Scientist: How does this 73-residue minibinder sit on its target, an exosome protein from a Candidatus Helarchaeota archaeon?

Target: MKDIKKLEIEAYIQATEDSEKVFTAIRNIIPPEIRDDENKFITNNVRGVYHNPITIVRVKYLQKARQIVEYIAKLLSESDKKYLFQTMKRRIDKGNLYLRFGKQELYQNKLMIKEIQDMVKLRIGFSSRYSTQEKMTETLRKIGLIKA

Starting design: MSEREELVEVAIYEIEEVTGEKDIEDKFLKAKSEKAEEKLEKMGRKLLEAVNKGENTNEELRKLYREVKKELQ

Co-folded model of the target and the binder:
Amino acid sequence: MKDIKKLEIEAYIQATEDSEKVFTAIRNIIPPEIRDDENKFITNNVRGVYHNPITIVRVKYLQKARQIVEYIAKLLSESDKKYLFQTMKRRIDKGNLYLRFGKQELYQNKLMIKEIQDMVKLRIGFSSRYSTQEKMTETLRKIGLIKA
Amino acid sequence: MSEREELVEVAIYEIEEVTGEKDIEDKFLKAKSEKAEEKLEKMGRKLLEAVNKGENTNEELRKLYREVKKELQ
């Protein structure tokens, strides 16, 4: 029985941005051995608050989600692991853990937690039995994504 | 875990998300129904395909859950 049931990645592409750079940023979160699934990127064109064009890119994994989290744990700095542990409560909603990474840094193959604008958003869905904060913390500590 | 078991889990988790019900996995394990397992496996495979196409499956998930629920008594 799985502890992490799914994983979803979302980013916004502004009209002035090179979409291939944003796709690269997203790919850099994904382990190379499963990265070649290029038809997984789902795009929607919308308009923002000021009627500006925005493309929303989404990628969803209903399998192999734990492998992606393990990969992220290898990339994340020790200071960000400690910061994530300290801020776990405010990132949890209804069995989901939400992380945000710098989009520009990801394009440059650097994984850094960012809290505001120009980010790639990650949703990690936990199965019902593993969806309490205590169980999520235990699972993520075993994976190495957080440090006390 | 077999491919079949993994597909069944995928279906169960997505049904729980759409319906808000949290005990479906426990009911499935208790029921030991081959009919339910076959329907859930088929749904899991469809879900993997639909995700790759960006297709909304919520109504299909609700419909299949109503059918499976009879087997989970």

Colleague: The structures and binding effects here are plausible estimates from computation, and none has been measured. Binder helices 1 and 3 gather Val10, Glu14, Leu48 and Val51 around the target's Leu62, while binder Tyr13 lies against target Lys5 and Ser127. The binder's acidic residues form salt bridges with target Lys2, Lys6 and Arg129. Each step mutates the best design so far, the template.

Scientist: What about E6Q in helix 1 with N52D in helix 3?

Colleague: Glu6 pairs with target Lys2 and touches Gln63, and Asn52 rests against target Lys40. The variant is predicted to bind far more weakly. It has no reliable pose. Losing the salt bridge could contribute, but the two mutations cannot be separated.

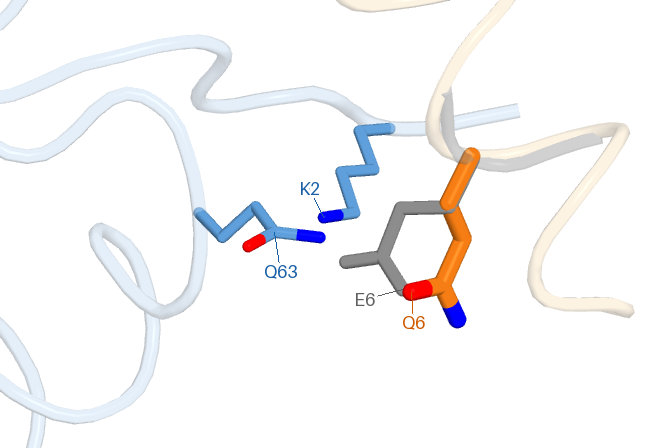
E6Q overlaid on the template's pose, with the old side chain gray, the new one orange, and target Lys2 and Gln63 blue. Dashes in these pictures mark polar contacts in a single prediction; the discussion ignores those that don't recur across predictions.

Scientist: And E16R with L48I?

Colleague: Glu16 in helix 1 grazes target Ser128, while Leu48 sits against target Leu62 and Gln63. This is a large predicted loss, with no dependable placement. Arginine may be unwelcome near a positive surface, or isoleucine's branching may fit poorly.

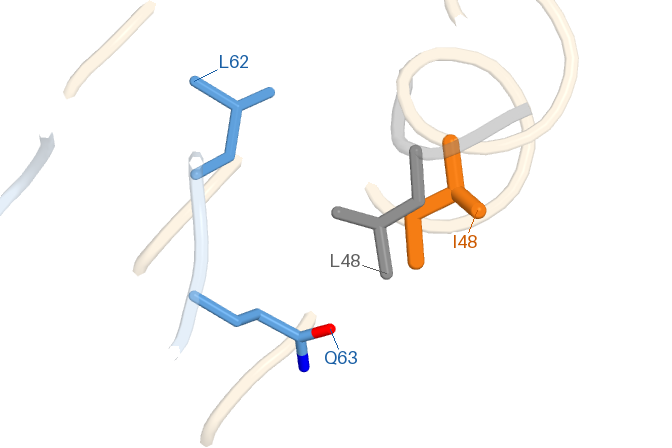
L48I overlaid on the template's pose, beside target Leu62 and Gln63.

Scientist: How do Y13H and V51I fare?

Colleague: Tyr13 contacts target Lys5 and Ser127, and Val51 meets target Lys60 and Leu62. The pair ranks far lower. Its position is uncertain, but histidine might cover too little surface, or isoleucine might crowd its neighbors.

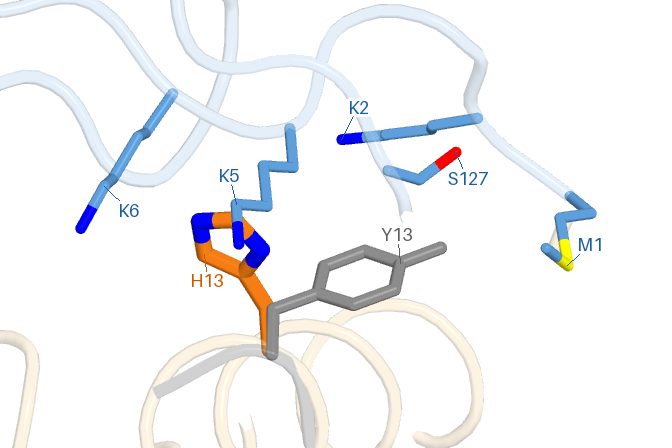
Y13H overlaid on the template's pose, with target Met1, Lys2, Lys5, Lys6 and Ser127.

Scientist: What happens with E9L and L72M?

Colleague: Glu9 in helix 1 brushes target Met1 and Lys2, while Leu72 in helix 4 has no consistent partner. The modelled interaction gets stronger, making this the template. Neither new residue holds a steady target contact, so the contacts leave the gain unexplained.

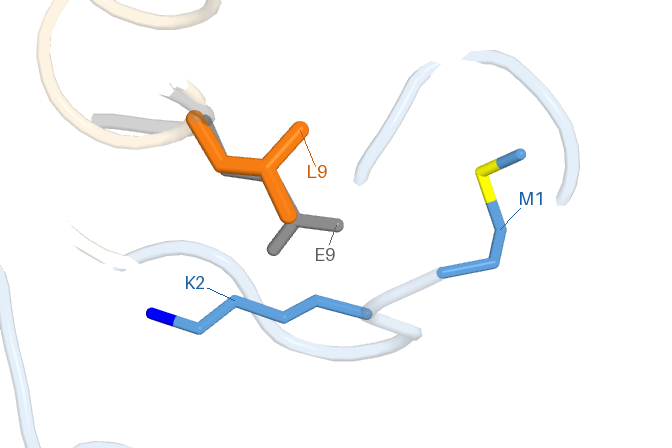
E9L near target Met1 and Lys2.

Scientist: What about E6H and V10I?

Colleague: Glu6 still engages target Lys2 and Gln63, and Val10 leans on target Leu62. The variant comes out far behind in the prediction, without a trustworthy pose. Histidine removes the negative charge and isoleucine adds bulk, either of which could matter.

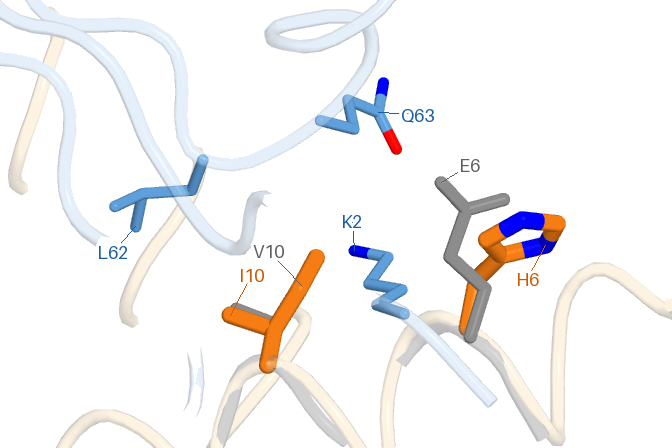
V10I and E6H with target Lys2, Leu62 and Gln63.

Scientist: And V10T with E17Y?

Colleague: Val10 touches target Leu62, and Glu17, further along helix 1, forms salt bridges with target Lys6 and Arg123. Predicted binding is much weaker, and the placement is unresolved. A polar threonine may suit leucine poorly, while tyrosine cannot replace those charge pairs.

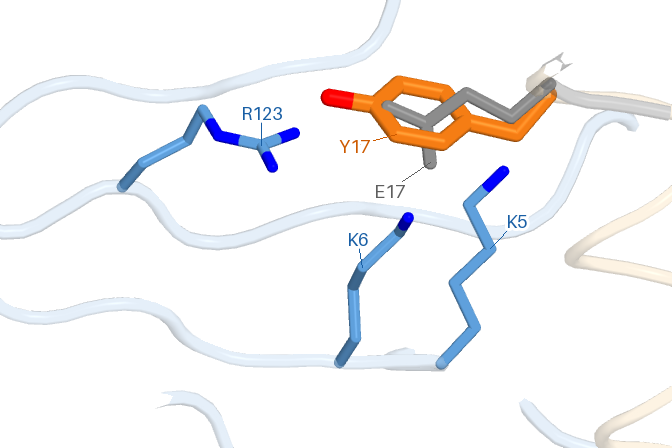
E17Y overlaid on the template's pose, with target Lys5, Lys6 and Arg123.

Scientist: What do K22Q and L47M do?

Colleague: Lys22, in a binder loop, skims target Ser128, and Leu47 in helix 3 just reaches target Leu62. The ranking is about the same, so the template stays. Both new side chains make fuller contact with those partners, but binder Glu6 leaves target Gln63, which may offset any benefit.

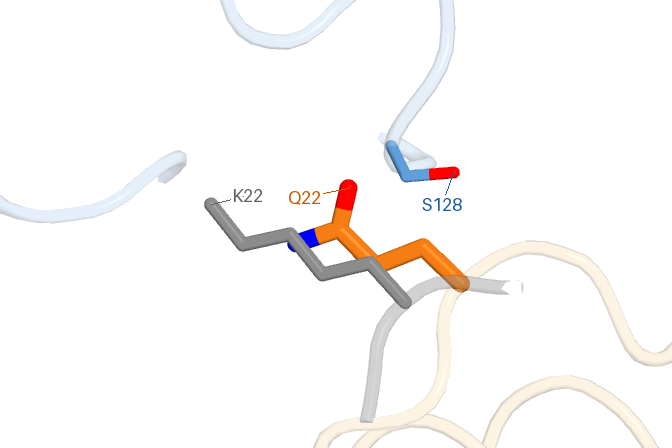
K22Q beside target Ser128.

Scientist: How about Y13L with N52E?

Colleague: In this template Tyr13 lies against target Lys2, Lys5 and Ser127, while Asn52 only grazes target Asn39, Lys40 and Ile42. The modelled interaction gets far weaker, and no pose is convincing. Leucine may be a poor substitute for a broad aromatic ring, though Glu52 could also contribute.

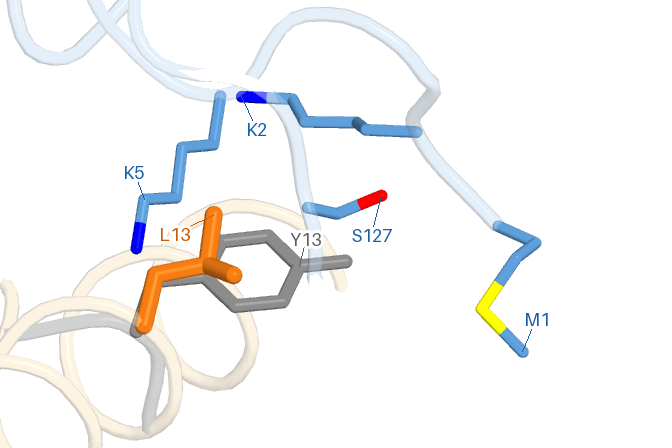
Y13L overlaid on the template's pose, with target Met1, Lys2, Lys5 and Ser127.

Scientist: And E6A with K22H?

Colleague: Glu6 meets target Lys2 and Gln63, and Lys22 lightly touches target Ser128. This step ranks far lower and gives no reliable arrangement. Every Glu6 replacement so far accompanies a large loss, suggesting its salt bridge matters, although each comes with another mutation.

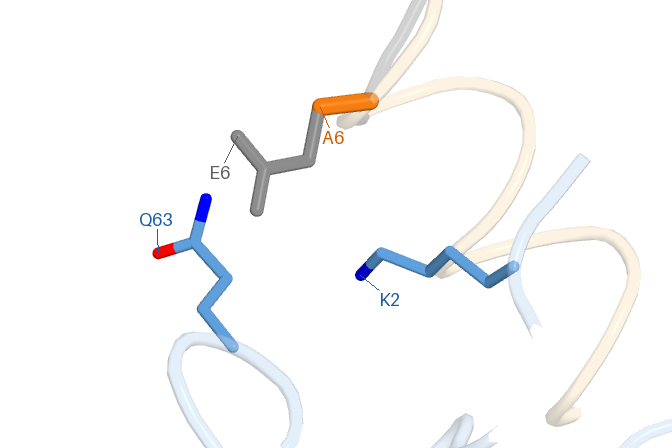
E6A overlaid on the template's pose, beside target Lys2 and Gln63.

Scientist: What comes of Y13W and E14F?

Colleague: Tyr13 covers target Lys2, Lys5 and Ser127, while Glu14 pairs with target Lys6 and touches Leu62. The predicted loss is large, and the binder cannot be placed with confidence. The bigger rings may not fit, or the missing charge may be the problem.

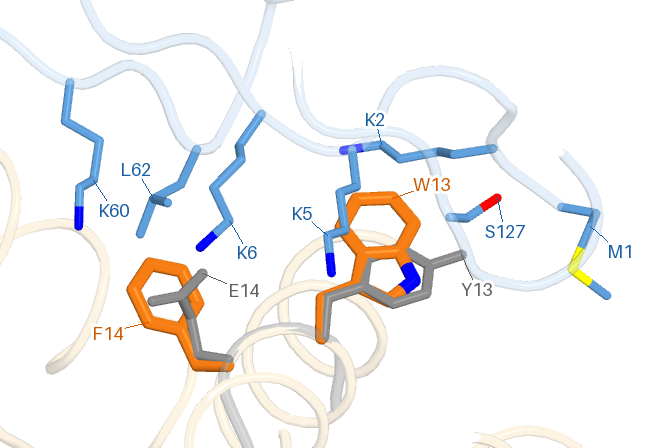
Y13W and E14F overlaid on the template's pose, with target Met1, Lys2, Lys5, Lys6, Lys60, Leu62 and Ser127.

Scientist: What about E25S and K53R?

Colleague: Glu25 in helix 2 rests on target Met1, and Lys53 in helix 3 brushes target Ile42. The variant falls far behind in the prediction, with its pose in doubt. Serine's shorter reach or lack of charge might matter, but such modest contacts hardly explain the drop.

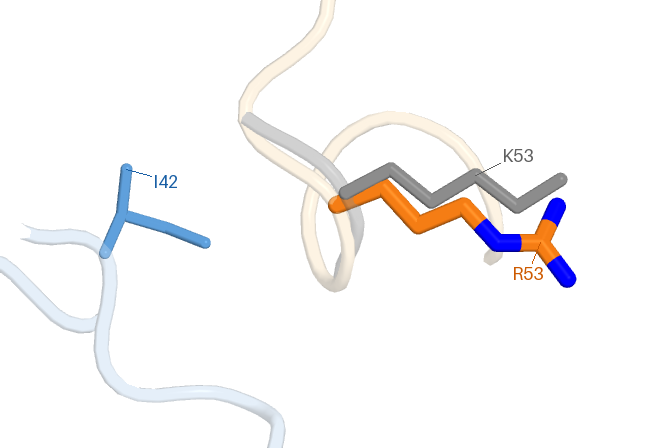
K53R overlaid on the template's pose, near target Ile42.

Scientist: And M1T with N52Q?

Colleague: The binder's own Met1 skims target Met1 and Lys2, and Asn52 skims target Asn39, Lys40 and Ile42. This pair is predicted to bind more weakly. Thr1 has no steady partner, and Gln52 keeps only faint contact with target Asn39 and Lys40. These small differences offer no clear cause.

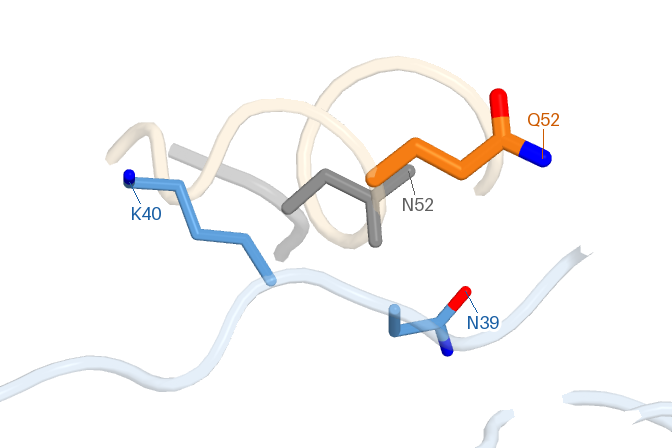
N52Q beside target Asn39 and Lys40.

Scientist: What does L29E do alone?

Colleague: Leu29 in helix 2 has no consistent contact with the target. The mutation brings a predicted gain and joins the template. Glu29 has no steady partner either, and binder Glu25 loses touch with target Met1. Extra negative charge may suit this positive site, but no direct contact accounts for the gain.

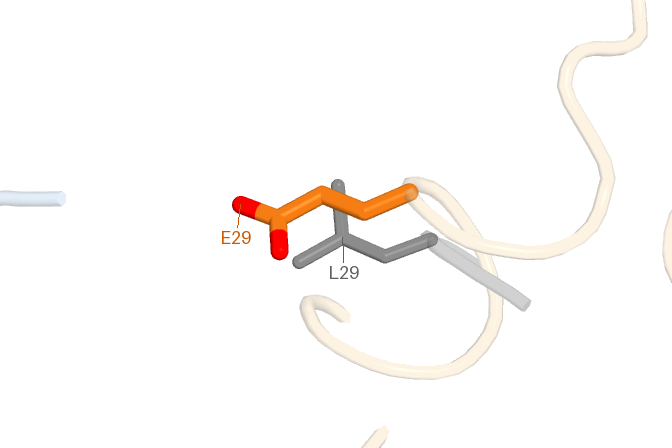
L29E, with no target residue close enough to draw.

Scientist: How do V51I and N52E fare together?

Colleague: Val51 sits against target Lys60 and Leu62, and Asn52 against target Lys40. The variant ranks lower. Both replacements keep those partners, binder Glu17 gains a salt bridge to target Arg123, and binder Lys22 gains a backbone hydrogen bond to target Ser128. The contacts therefore do not explain the loss.

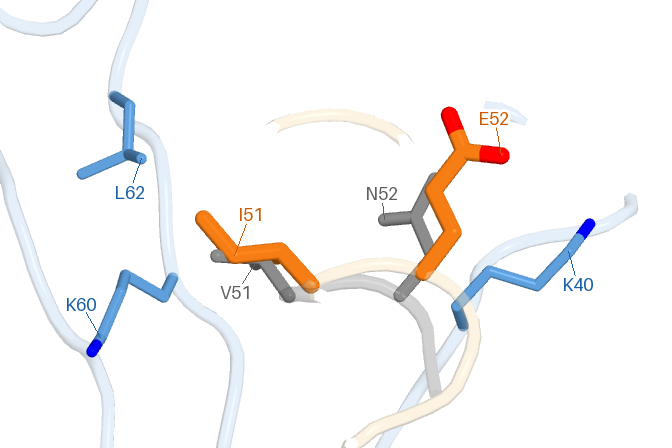
V51I and N52E with target Lys40, Lys60 and Leu62.

Scientist: And K53M?

Colleague: Lys53 just reaches target Ile42. Predicted binding is essentially unchanged, and the template stays. Met53 makes the same glancing contact, while binder Glu17 picks up a salt bridge to target Arg123. Position 53 seems not to need its charge.

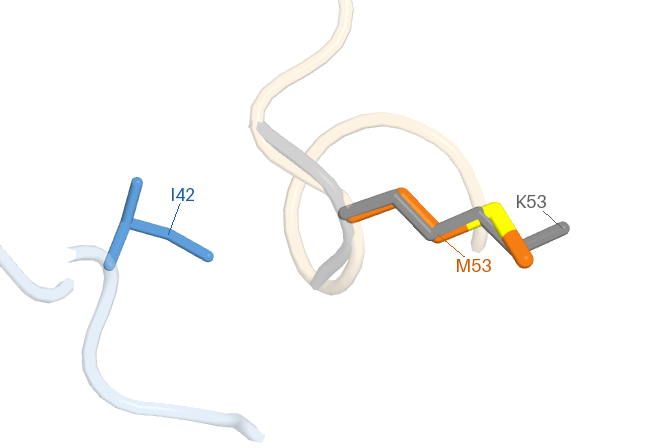
K53M near target Ile42.

Scientist: What about L7M with K22I?

Colleague: Leu7 in helix 1 grazes target Gln63, and Lys22 grazes target Ser128. The modelled interaction gets weaker. Yet Met7 settles against Gln63, Ile22 rests on Ser128 with a backbone hydrogen bond, and binder Glu17 pairs with target Arg123. Added contacts again fail to account for the ranking.

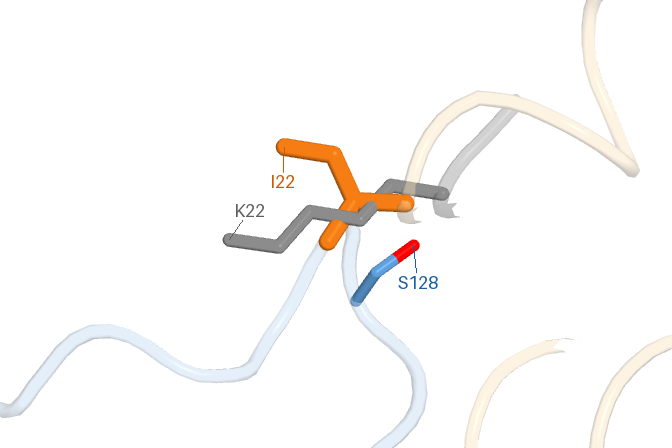
K22I beside target Ser128.

Scientist: What happens with E17D and N58D?

Colleague: Glu17 forms a salt bridge with target Lys6, while Asn58 in helix 4 has no steady partner. The pair comes out ahead in the prediction and becomes the template. Asp17 bridges both target Lys5 and Lys6, so the shorter acid may be better placed. Asp58 makes no consistent contact, but its charge could contribute too.

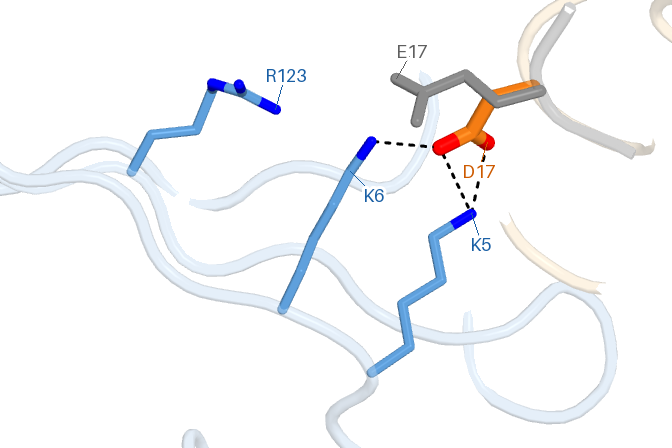
E17D with target Lys5, Lys6 and Arg123.

Scientist: And E14Q?

Colleague: Glu14 pairs with target Lys6 and lies against Leu62. The result is a predicted loss. Gln14 keeps the leucine contact but loses the salt bridge, and the one between binder Glu6 and target Lys2 also disappears. Since glutamine is nearly the same size, this single mutation points to the charge.

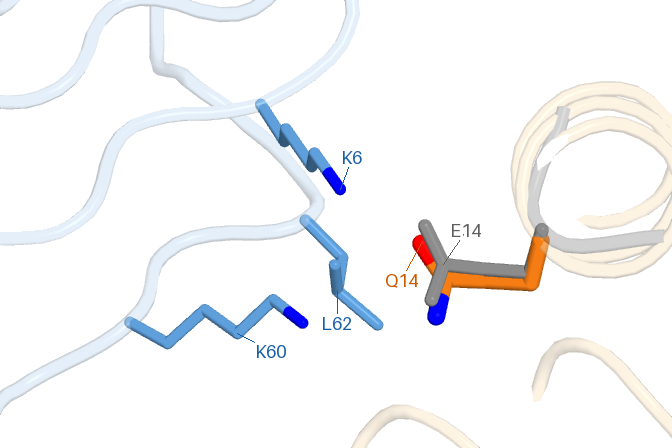
E14Q with target Lys6, Lys60 and Leu62.

Scientist: How about V51D with N52E?

Colleague: Val51 contacts target Lys60 and Leu62, and Asn52 contacts target Lys40. This variant is predicted to bind far more weakly, with no dependable pose. N52E accompanies a milder loss when paired with V51I on an earlier template, so a charge against Leu62 is probably especially costly.

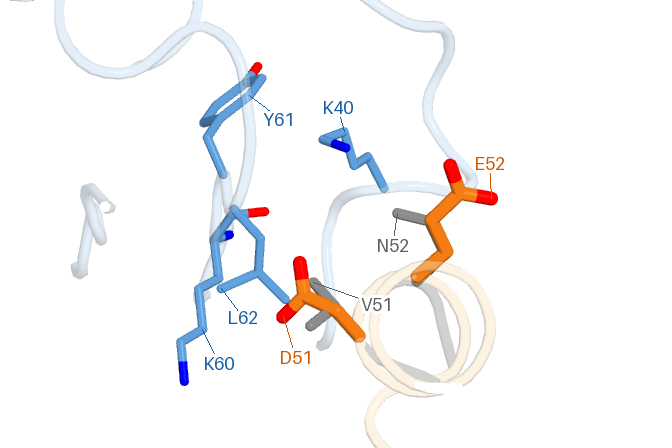
V51D and N52E overlaid on the template's pose, with target Lys40, Lys60, Tyr61 and Leu62.

Scientist: Which design ranks highest overall?

Colleague: The one carrying E9L, E17D, L29E, N58D and L72M: MSEREELVLVAIYEIEDVTGEKDIEDKFEKAKSEKAEEKLEKMGRKLLEAVNKGENTDEELRKLYREVKKEMQ

It ranks far above the start, with a confidently predicted interface. In this complex, binder Leu9 rests against target Met1 and Lys2, and binder Glu29 joins Glu25 and Asp26 in salt bridges to target Arg129. Neither Leu9 nor Glu29 holds those contacts steadily when introduced, so they are only tentative explanations for the gains.

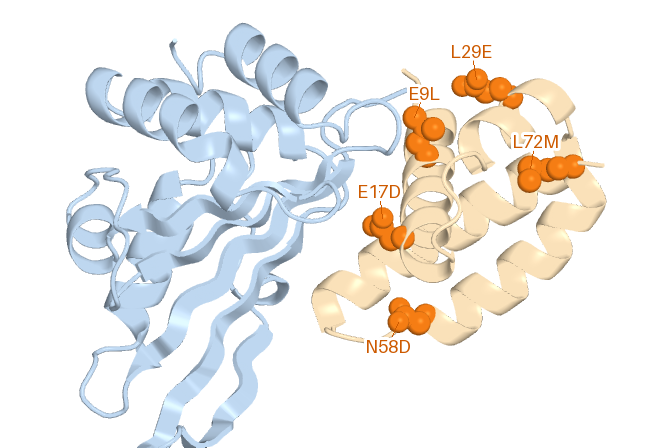
The whole final complex, with the target pale blue, the binder pale orange and side chains that differ from the start as orange spheres.

Scientist: So what does this target want from a binder?

Colleague: The predictions favor a snug nonpolar patch flanked by acids. Binder Val10, Leu48 and Val51 surround target Leu62. Binder Tyr13 lies across target Lys2, Lys5 and Ser127 and hydrogen bonds to the backbone of Lys2. Among the binder's acids, Glu6 faces target Lys2, Glu14 faces Lys6, the shorter Asp17 reaches Lys5 and Lys6, and positions 25, 26 and 29 meet Arg129. The evidence for negative charge is cleanest at positions 14 and 29, where single mutations isolate the effect.

The predictions argue against neutralizing the acids that form these salt bridges, replacing Tyr13 or Asn52, or making the nonpolar patch more polar, bulkier or differently branched, though most of those warnings rest on paired mutations. Extra contacts at the edges, such as with target Ser128, are not in themselves a sign of tighter predicted binding.